Side-chain swaps in an antibody Fv against osmotically-inducible protein Y

A helix that mixes hydrophobic side chains with hydroxyls and charges, next to a polar loop, poses an awkward problem: a binder has to cover the greasy patches without stranding polar groups away from water. The target here, osmotically-inducible protein Y from Pseudoxanthomonas helianthi, presents such a surface. All structures and outcomes below are computed predictions, and none has been checked by experiment.

Target sequence: MPQKDSEQPLDDSMITTKVKAEMLAAKDVPGTKIEVKTVNGVVSLTGDVRSQAEADRAAEVARKVKGVANVDASGLKVVPDAGEMPKK

Starting Fv: VH: EVQLQQSGAELVKPGASVKLSCKASGYTFLVSIIYWVKQRPGQGPEWIGEIIPIDDHTKFNEKFKSKATLTVDKSSSTAYIQLSSLTSEDSAVYYCSSGAVTDDTDFAFYYWGQGTTLTVSS VL: DVVMTQTPKFLLVSAGDRVTITCKASQSVRDYLAWYQQKPGQSPKLLIYYASNRATGVPDRFTGSGYGTDFTFTISAVQAEDLAVYFCQQLMYLPLTFGGGTKLEIK

Computed backbone of the complex, before any changes:
């Protein structure tokens, strides 16, 4: 049996592309390092970010895209060694 | 200006494989969706599948899933379709197409390549 | 698969005539329907998306309407340059499917 497919595949593909476009445009989000998948308007974000602030910004960028029903950012991992040095 | 430039006509023997290309320019390739369409003479087009260049995700028409492989080369902004185990039924014009994904005109199948004619003949 | 039944298959009309082409989907596709023009020897060109929205640069004489299963494409006053094959396409369900086309000729 094939796995359940999206019930709105055109919308989901366009949402994925729009979210990626917005992340590439955002200054404080590592858009090229975040994978985006959309199923029935639910956007799942996975990948490495440098801080929780970057993760929160990525989720916020995704929520603002037209057609997004929900954002699952639980797949974003904070990896400080992405060029960030501990400070203070 | 957005342009999708497809590779030239191919004449191949049954049983062979062929790889067709679609080079994008005038648009940000990574934030696009590339569609592939087959059209035989006198028939309506058939959707083969799509690929999203930034993460290589694909979706296929099940009819073509064992026939076609979709790939991209991000550094050259080029999408590819490889067709395997060719038969005369694969003789057609193959189009790439891309969606506009920004602002007020975003929709699938907005930009089209000029098509590549594939002829499978003994 | 969603079958798109397009009628008529062929039209021969005079310049200035009103043309009506219909597509019927085998199940509801809501407004996820597009119309394309394909002139001889050319690739398809998007005319109408989401059933009724004209793509950029498409003249006002081209209109689309419908929702669910029954869709209509109209050219209000045909011009000689409109000689083409016209296709509908549903984009609600995979696989995405096209109508068989309508060949429009102008005498």
């Amino acid at each position: 049996m094939p796995q359940k497919d999206s019930e709105q595949p055109l919308d989901d593909s366009m949402i994925t592309t729009k979210v990626k476009a917005e992340m590439l445009a955002a200054k404080d989000v590592p858009g090229t390092k975040i994978e985006v998948k959309t199923v029935n308007g639910v956007v799942s974000l996975t990948g490495d970010v440098r801080s929780q602030a970057e993760a929160d910004r990525a989720a916020e960028v995704a929520r603002k895209v037209k057609g997004v029903a929900n954002v699952d950012a639980s797949g974003l991992k904070v990896v400080p060694d992405a060029g960030e040095m501990p400070k203070k | 200006e957005v342009q999708l430039q497809q590779s030239g006509a191919e004449l191949v023997k049954p049983g062979a494989s062929v790889k067709l290309s679609c080079k994008a320019s005038g648009y940000t390739f990574l934030v696009s969706i590339i569609y592939w369409v087959k059209q035989r003479p006198g028939q309506g087009p058939e959707w083969i599948g799509e690929i999203i260049p930034i993460d290589d995700h694909t979706k296929f028409n099940e009819k073509f899933k064992s026939k076609a492989t979709l790939t991209v080369d991000k550094s050259s902004s080029t999408a590819y379709i490889q067709l395997s185990s060719l038969t005369s039924e694969d003789s057609a014009v193959y189009y790439c197409s891309s969606g506009a994904v920004t602002d007020d005109t975003d929709f699938a199948f907005y930009y089209w390549g000029q098509g590549t004619t594939l002829t499978v003949s003994s | 698969d969603v079958v798109m039944t397009q009628t008529p298959k062929f039209l021969l009309v005079s310049a200035g005539d009103r043309v009506t082409i219909t597509c019927k989907a085998s199940q509801s596709v809501r407004d996820y329907l597009a119309w394309y023009q394909q002139k001889p020897g050319q690739s398809p060109k998007l005319l109408i998306y989401y059933a009724s929205n004209r793509a950029t640069g498409v003249p006002d004489r081209f209109t689309g309407s419908g929702y669910g299963t029954d869709f209509t494409f109209t050219i209000s006053a045909v011009q000689a340059e409109d000689l083409a094959v016209y296709f509908c396409q549903q984009l609600m369900y995979l696989p995405l499917t096209f109508g068989g086309g309508t060949k429009l000729e102008i005498k």

Residues are numbered sequentially along each chain, without an antibody numbering scheme. Each variant is made from, and compared with, the best design so far, called the parent sequence.

The first swap is VH T105->S in CDR-H3. The starting Fv has no reliable placement on the target, so the threonine has no assignable contacts. Predicted binding is essentially unchanged, and the swap is not kept. Removing a methyl group leaves the placement unresolved.

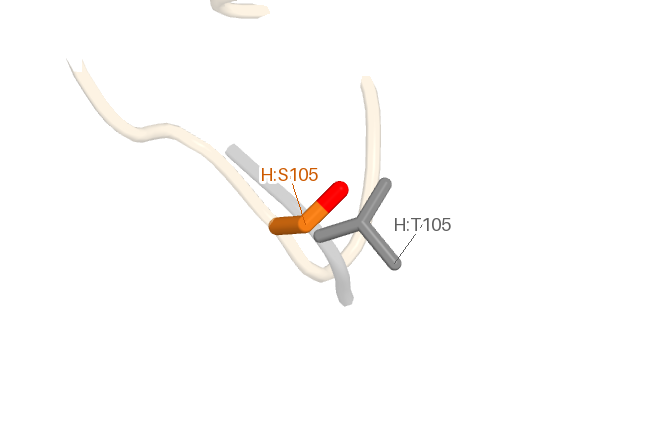
VH T105->S, with the old binder laid onto the new pose, the old side chain gray and the new one orange; target residues, otherwise blue, are too distant to be drawn. Throughout, dashed lines are the polar contacts of just the one model drawn; the text counts only contacts that most of the models share.

VL Y93->H replaces a CDR-L3 tyrosine, likewise without assignable contacts, with a smaller ring. Predicted affinity is much higher, and this becomes the parent sequence. The Fv now adopts a defined pose, yet the histidine makes no consistent contact with the target, so direct contacts do not explain the gain.

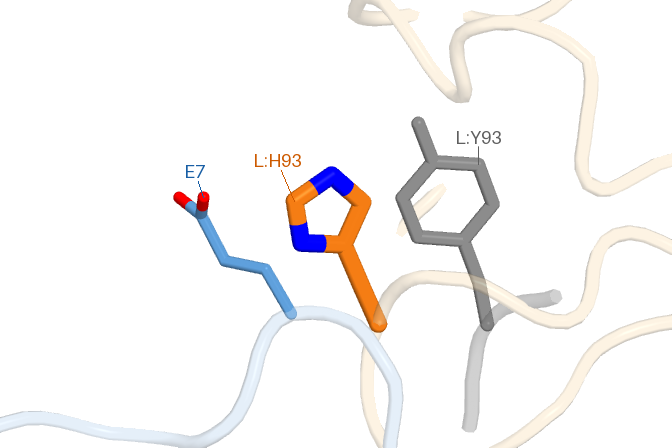
VL Y93->H with target E7.

VH Y35->S + VH F107->T + VL L96->M changes two residues that rest against target L10, VH Y35 and VL L96, along with a phenylalanine that grazes target M14. Predicted binding is much weaker, and the pose becomes uncertain. Loss of hydrophobic cover around target L10 is a plausible cause, though no single swap can be blamed.

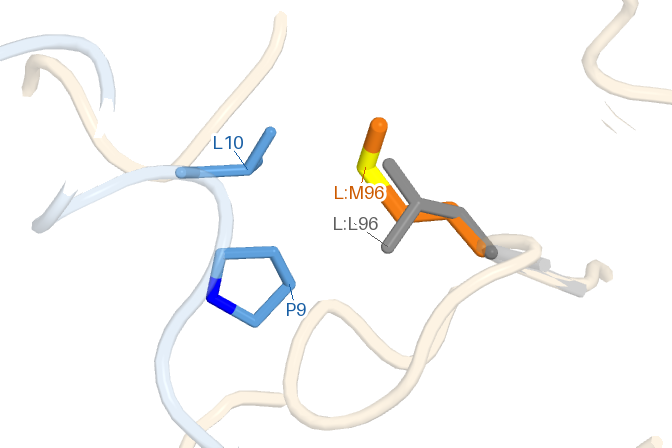
VL L96->M with target P9 and L10, the variant laid onto the earlier pose.

In VL M92->H, the outgoing CDR-L3 methionine lies against target E7. The predicted effect is negative. Histidine keeps that contact and adds a hydrogen bond to the backbone of target E7, but VH I54 loses its packing on target T17. The new bond may come at the cost of a poorer fit along the helix.

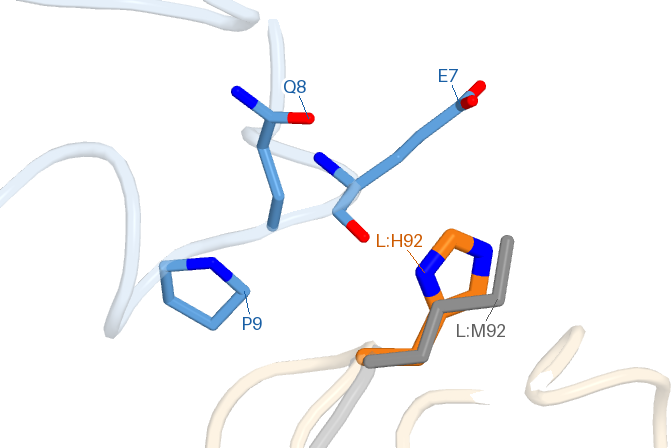
VL M92->H with target E7, Q8 and P9.

VH Y35->D + VH I52->N + VH F107->T puts polar groups where tyrosine meets target L10, isoleucine meets target S13 and phenylalanine brushes target M14. The combination is predicted to impair binding severely. No dependable pose remains. A carboxylate beside a leucine is probably costly to bury, and all three swaps give up nonpolar surface.

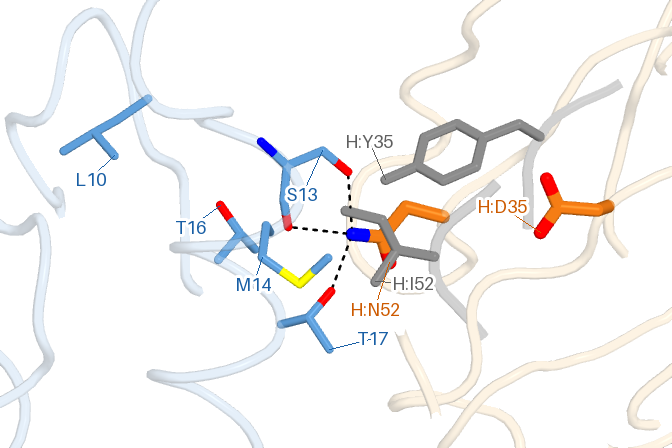
VH I52->N + VH Y35->D with target L10, S13, M14, T16 and T17.

VH A100->E + VH T105->S alters two CDR-H3 residues that have no lasting contact with the target. Predicted affinity is higher, and both swaps enter the parent sequence. The serine lightly touches target D11, while the glutamate finds no steady partner. The salt bridge from VH D106 to target K18 and the hydrogen bond from VL Y32 to target D11 both disappear, so the contacts do not account for the gain. The serine swap was neutral alone, but in an Fv with no defined pose, which leaves the credit here unassigned.

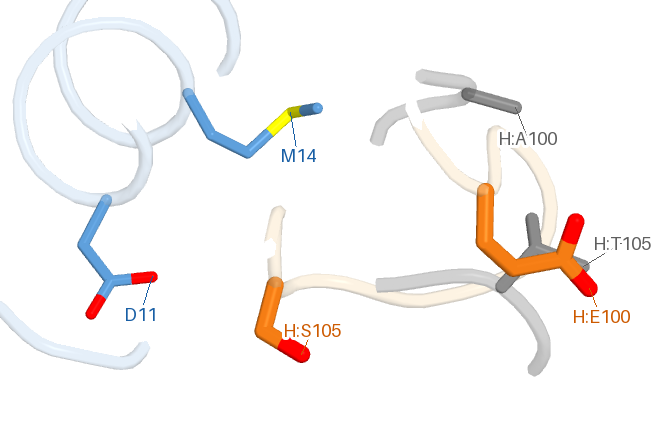
VH A100->E + VH T105->S with target D11 and M14, the old binder laid onto the new pose.

In VH L30->F + VH D103->S, the CDR-H1 leucine just reaches target T17, and the CDR-H3 aspartate has no regular target partner. Predicted binding is far weaker. The phenylalanine settles on target L24, the serine grazes target K18, and the pose shifts. VH V31 gains packing on target A21, but VH I33 loses target S13 and VH I54 loses target A21 and L24. The new contacts seem a poor trade for those of the isoleucines.

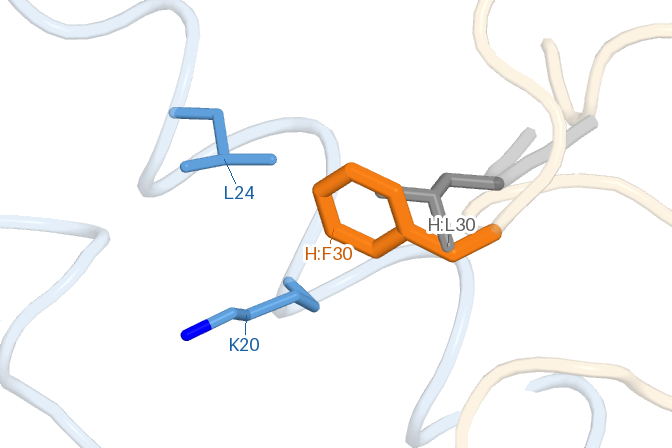
VH L30->F with target K20 and L24.

VH I33->M + VH E50->Q changes an isoleucine that sits against target S13 and M14 and a glutamate that hydrogen-bonds to target S13. The predicted effect is strongly negative, and the Fv can no longer be placed reliably. An amide may accept the serine's hydrogen bond less well than a carboxylate, and flexible methionine may fit less snugly than branched isoleucine.

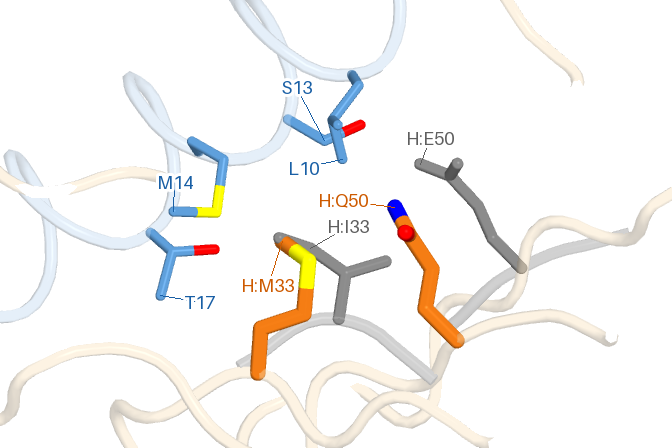
VH I33->M + VH E50->Q with target L10, S13, M14 and T17.

VH I52->M exchanges a CDR-H2 residue that packs against target S13 and T16. Predicted affinity is much lower. Methionine retains target T16 but loses target S13. Since both side chains are hydrophobic and similar in size, the branched shape of isoleucine probably matters here.

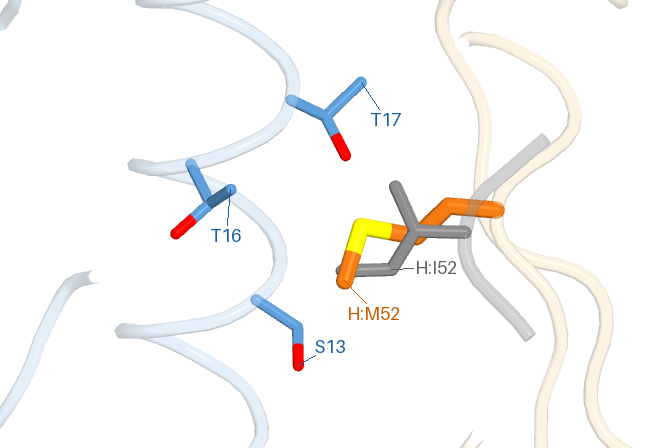
VH I52->M with target S13, T16 and T17.

VH K59->T shortens a CDR-H2 side chain that only skims target P9 and S13. The swap is predicted to impair binding greatly. Threonine has no steady target contact, although VL Y32 regains its hydrogen bond to target D11. Lysine's reach, or its positive charge near an acidic stretch of the target, may contribute more than its light contacts suggest.

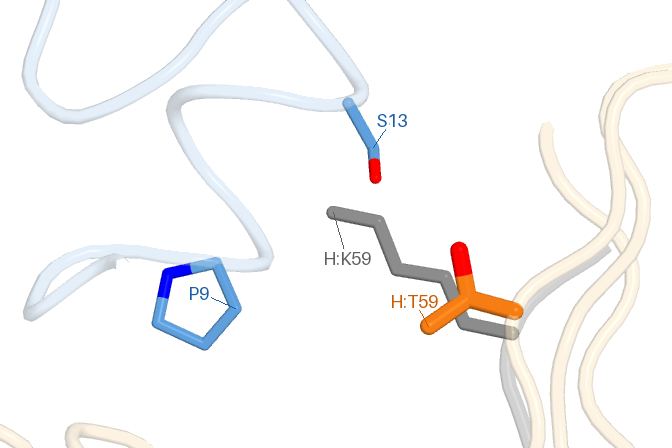
VH K59->T with target P9 and S13.

In VH V31->P + VH D104->K + VL Y32->R, the valine brushes target M14, T17 and A21, the aspartate lies against target K66, and the tyrosine against target Q8. Predicted binding is much weaker. Arginine forms a salt bridge with target D11, but proline grazes only target T17 and A21, and the new lysine scarcely meets target K66. Repulsion between the lysines, a constrained CDR-H1 backbone or loss of the aromatic ring could each outweigh the bridge.

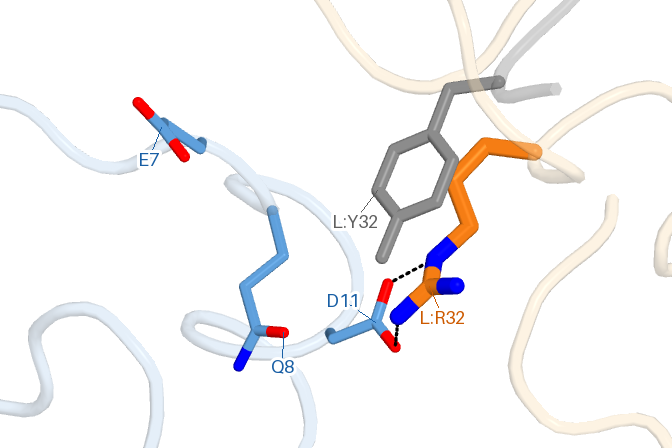
VL Y32->R with target E7, Q8 and D11.

VH D106->S removes a CDR-H3 carboxylate from a residue that currently packs against target L10 and M14. Predicted affinity is about the same, and the parent sequence keeps aspartate. Serine holds only the contact with target M14, suggesting that the charge adds little in this pose.

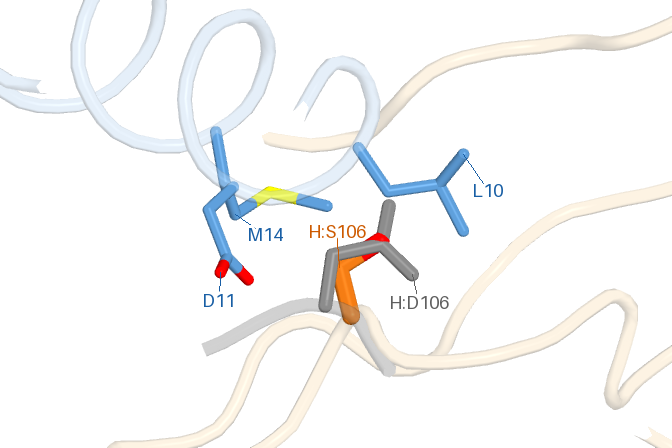
VH D106->S with target L10, D11 and M14.

VH I54->S + VH K59->E changes the isoleucine that spans target T17, K20, A21 and L24 and the lysine that skims target P9 and S13. Predicted affinity falls sharply, with no trustworthy pose. Serine is probably too small and polar to cover that helix face, and the charge reversal may add to the cost, since replacing this lysine alone was already unfavorable.

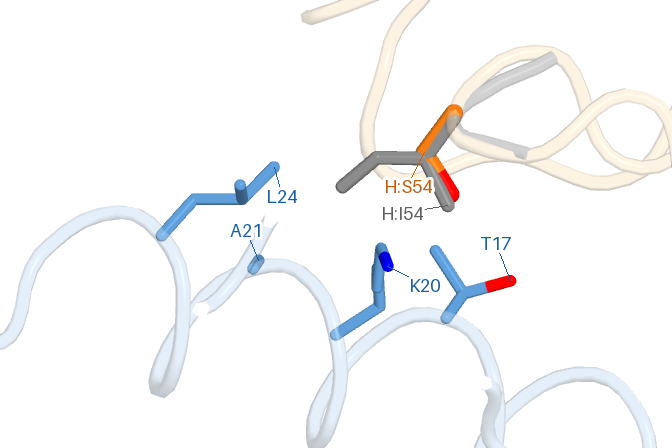
VH I54->S with target T17, K20, A21 and L24, the variant laid onto the earlier pose.

In VH F107->H + VL L91->D + VL H93->Y, the phenylalanine lightly touches target L10, the leucine packs against it, and the histidine now rests on target E7. The predicted effect is strongly negative, and the placement is unresolved. A charge beside target L10 is a likely liability, but the variant also undoes the earlier favorable swap at VL 93, so the causes cannot be separated.

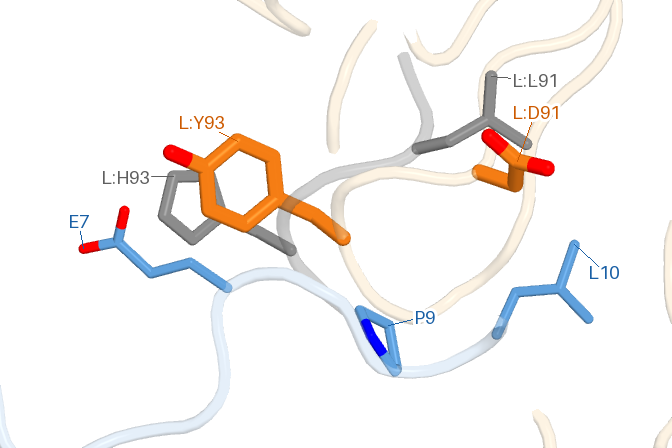
VL L91->D + VL H93->Y with target E7, P9 and L10.

VH D55->Y puts an aromatic ring in place of a CDR-H2 aspartate that just reaches target T16. Predicted binding is far weaker, and this swap alone leaves the pose undefined. The ring may crowd the helix, or the lost negative charge may have complemented nearby target K20.

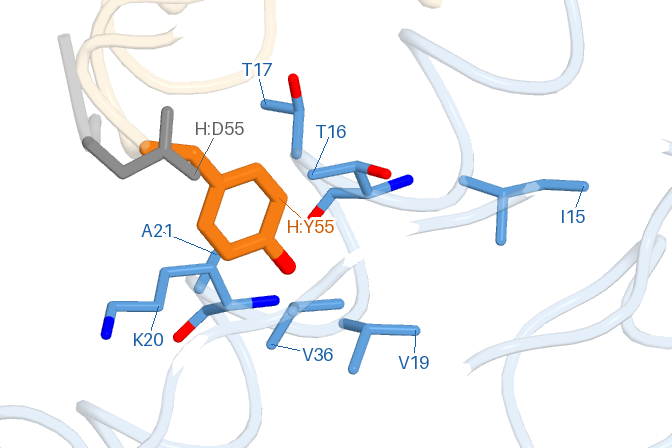
VH D55->Y with target residues including T16, T17, K20 and V36, the variant laid onto the earlier pose.

VH Y35->V + VH E50->L + VH S105->V places aliphatic groups where tyrosine packs against target L10, glutamate hydrogen-bonds to target S13 and serine brushes target D11. Predicted affinity is much lower, and no clear pose emerges. Leucine's side chain cannot accept the hydrogen bond and valine has less reach than tyrosine; either could contribute.

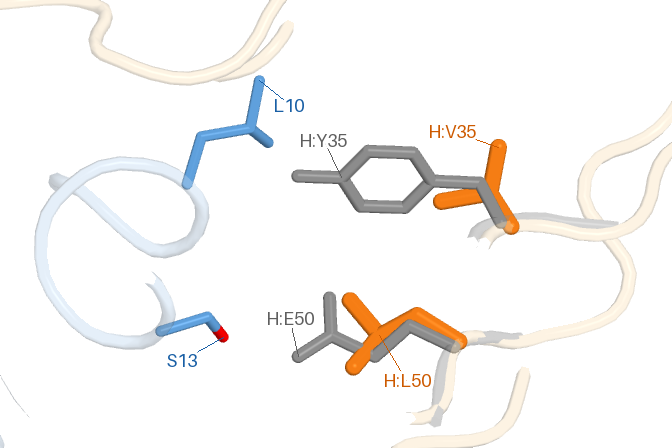
VH E50->L + VH Y35->V with target L10 and S13, the variant laid onto the earlier pose.

In VH V31->L + VL M92->G + VL L96->Y, the valine grazes target M14, T17 and A21, the methionine lies against target E7, and the outgoing leucine against target L10. The set is predicted to improve binding and joins the parent sequence. VL Y96 packs against target P9 and L10 and hydrogen-bonds to the latter's backbone. VL G92 lightly touches target S6 through P9, and VH L31 brushes target T17 and A21. VH F107 and VL Y32 now also pack against target L10, with VL Y32 leaving target Q8 and bonding to target D11. Glycine may let the target loop approach while tyrosine helps enclose target L10, though no swap is tested alone.

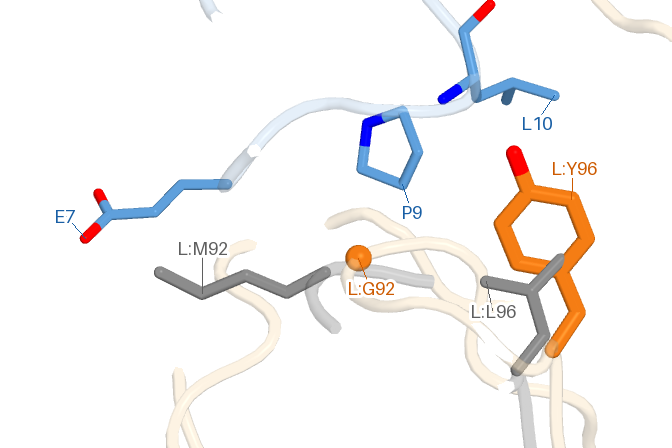
VL M92->G + VL L96->Y with target E7, P9 and L10.

VH D106->I + VL R30->H + VL Y96->M changes an aspartate that again forms a salt bridge with target K18, an arginine bonded to the backbone of target E7, and the tyrosine engaging target P9 and L10. Predicted binding is much weaker, and the pose loses definition. Isoleucine cannot form the bridge, methionine lacks the hydroxyl and histidine has less reach than arginine, so lost polar anchoring is a reasonable explanation.

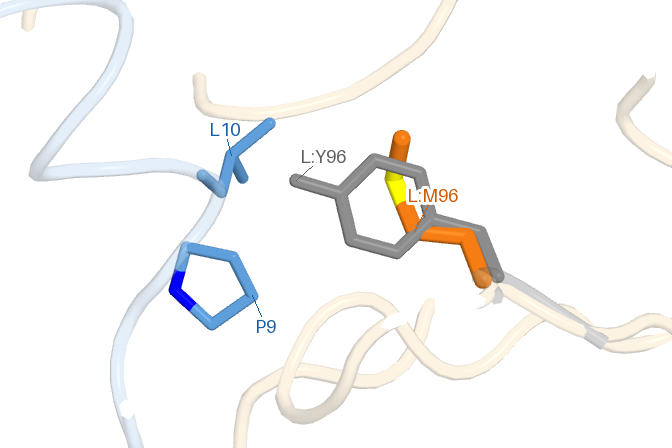
VL Y96->M with target P9 and L10, the variant laid onto the earlier pose.

The best design carries VH V31->L + VH A100->E + VH T105->S + VL M92->G + VL Y93->H + VL L96->Y. Its predicted binding is far stronger than that of the starting Fv, and its interface is modelled with confidence.

Final Fv: VH: EVQLQQSGAELVKPGASVKLSCKASGYTFLLSIIYWVKQRPGQGPEWIGEIIPIDDHTKFNEKFKSKATLTVDKSSSTAYIQLSSLTSEDSAVYYCSSGEVTDDSDFAFYYWGQGTTLTVSS VL: DVVMTQTPKFLLVSAGDRVTITCKASQSVRDYLAWYQQKPGQSPKLLIYYASNRATGVPDRFTGSGYGTDFTFTISAVQAEDLAVYFCQQLGHLPYTFGGGTKLEIK

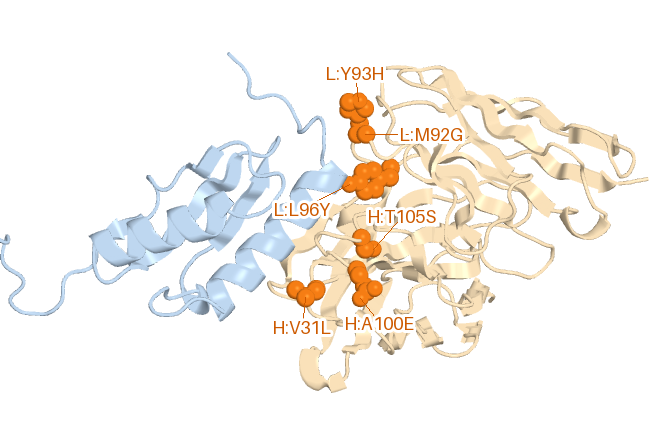
The whole final complex, with the target pale blue, the binder pale orange and side chains that differ from the start as orange spheres.

The predictions favor a binder that surrounds target L10 with aromatic and aliphatic side chains, here VL Y32, Y50, L91 and Y96 and VH F107, with VL L94 against target P9. Hydrogen bonds edge this pocket, from VL Y96 and R30 to the backbone of target L10 and E7 respectively, and from VL Y32 to target D11. Histidine is favored over tyrosine at VL 93 for reasons the contacts leave open, and glycine at VL 92 is supported only in combination.

Along the helix, the predictions favor branched hydrophobic residues: VH I33 on target S13 and M14, VH I52 on target S13 and T16, and VH I54 across target T17, K20, A21 and L24. VH V101, never varied, covers target M14, T17 and K18. Target S13 takes hydrogen bonds from the long, charged VH E50 and K59. Aspartate suits VH 55 beside target K20, while VH D106 pairs with target K18, although serine was tolerated there when that bridge was absent.

The predictions argue against small or charged replacements around target L10, including at VH Y35, though that evidence comes from combined swaps. Single swaps disfavor methionine at VH 52, tyrosine at VH 55, threonine at VH 59 and histidine at VL 92. An added hydrogen bond or salt bridge does not ensure higher predicted affinity when existing packing is lost along the way.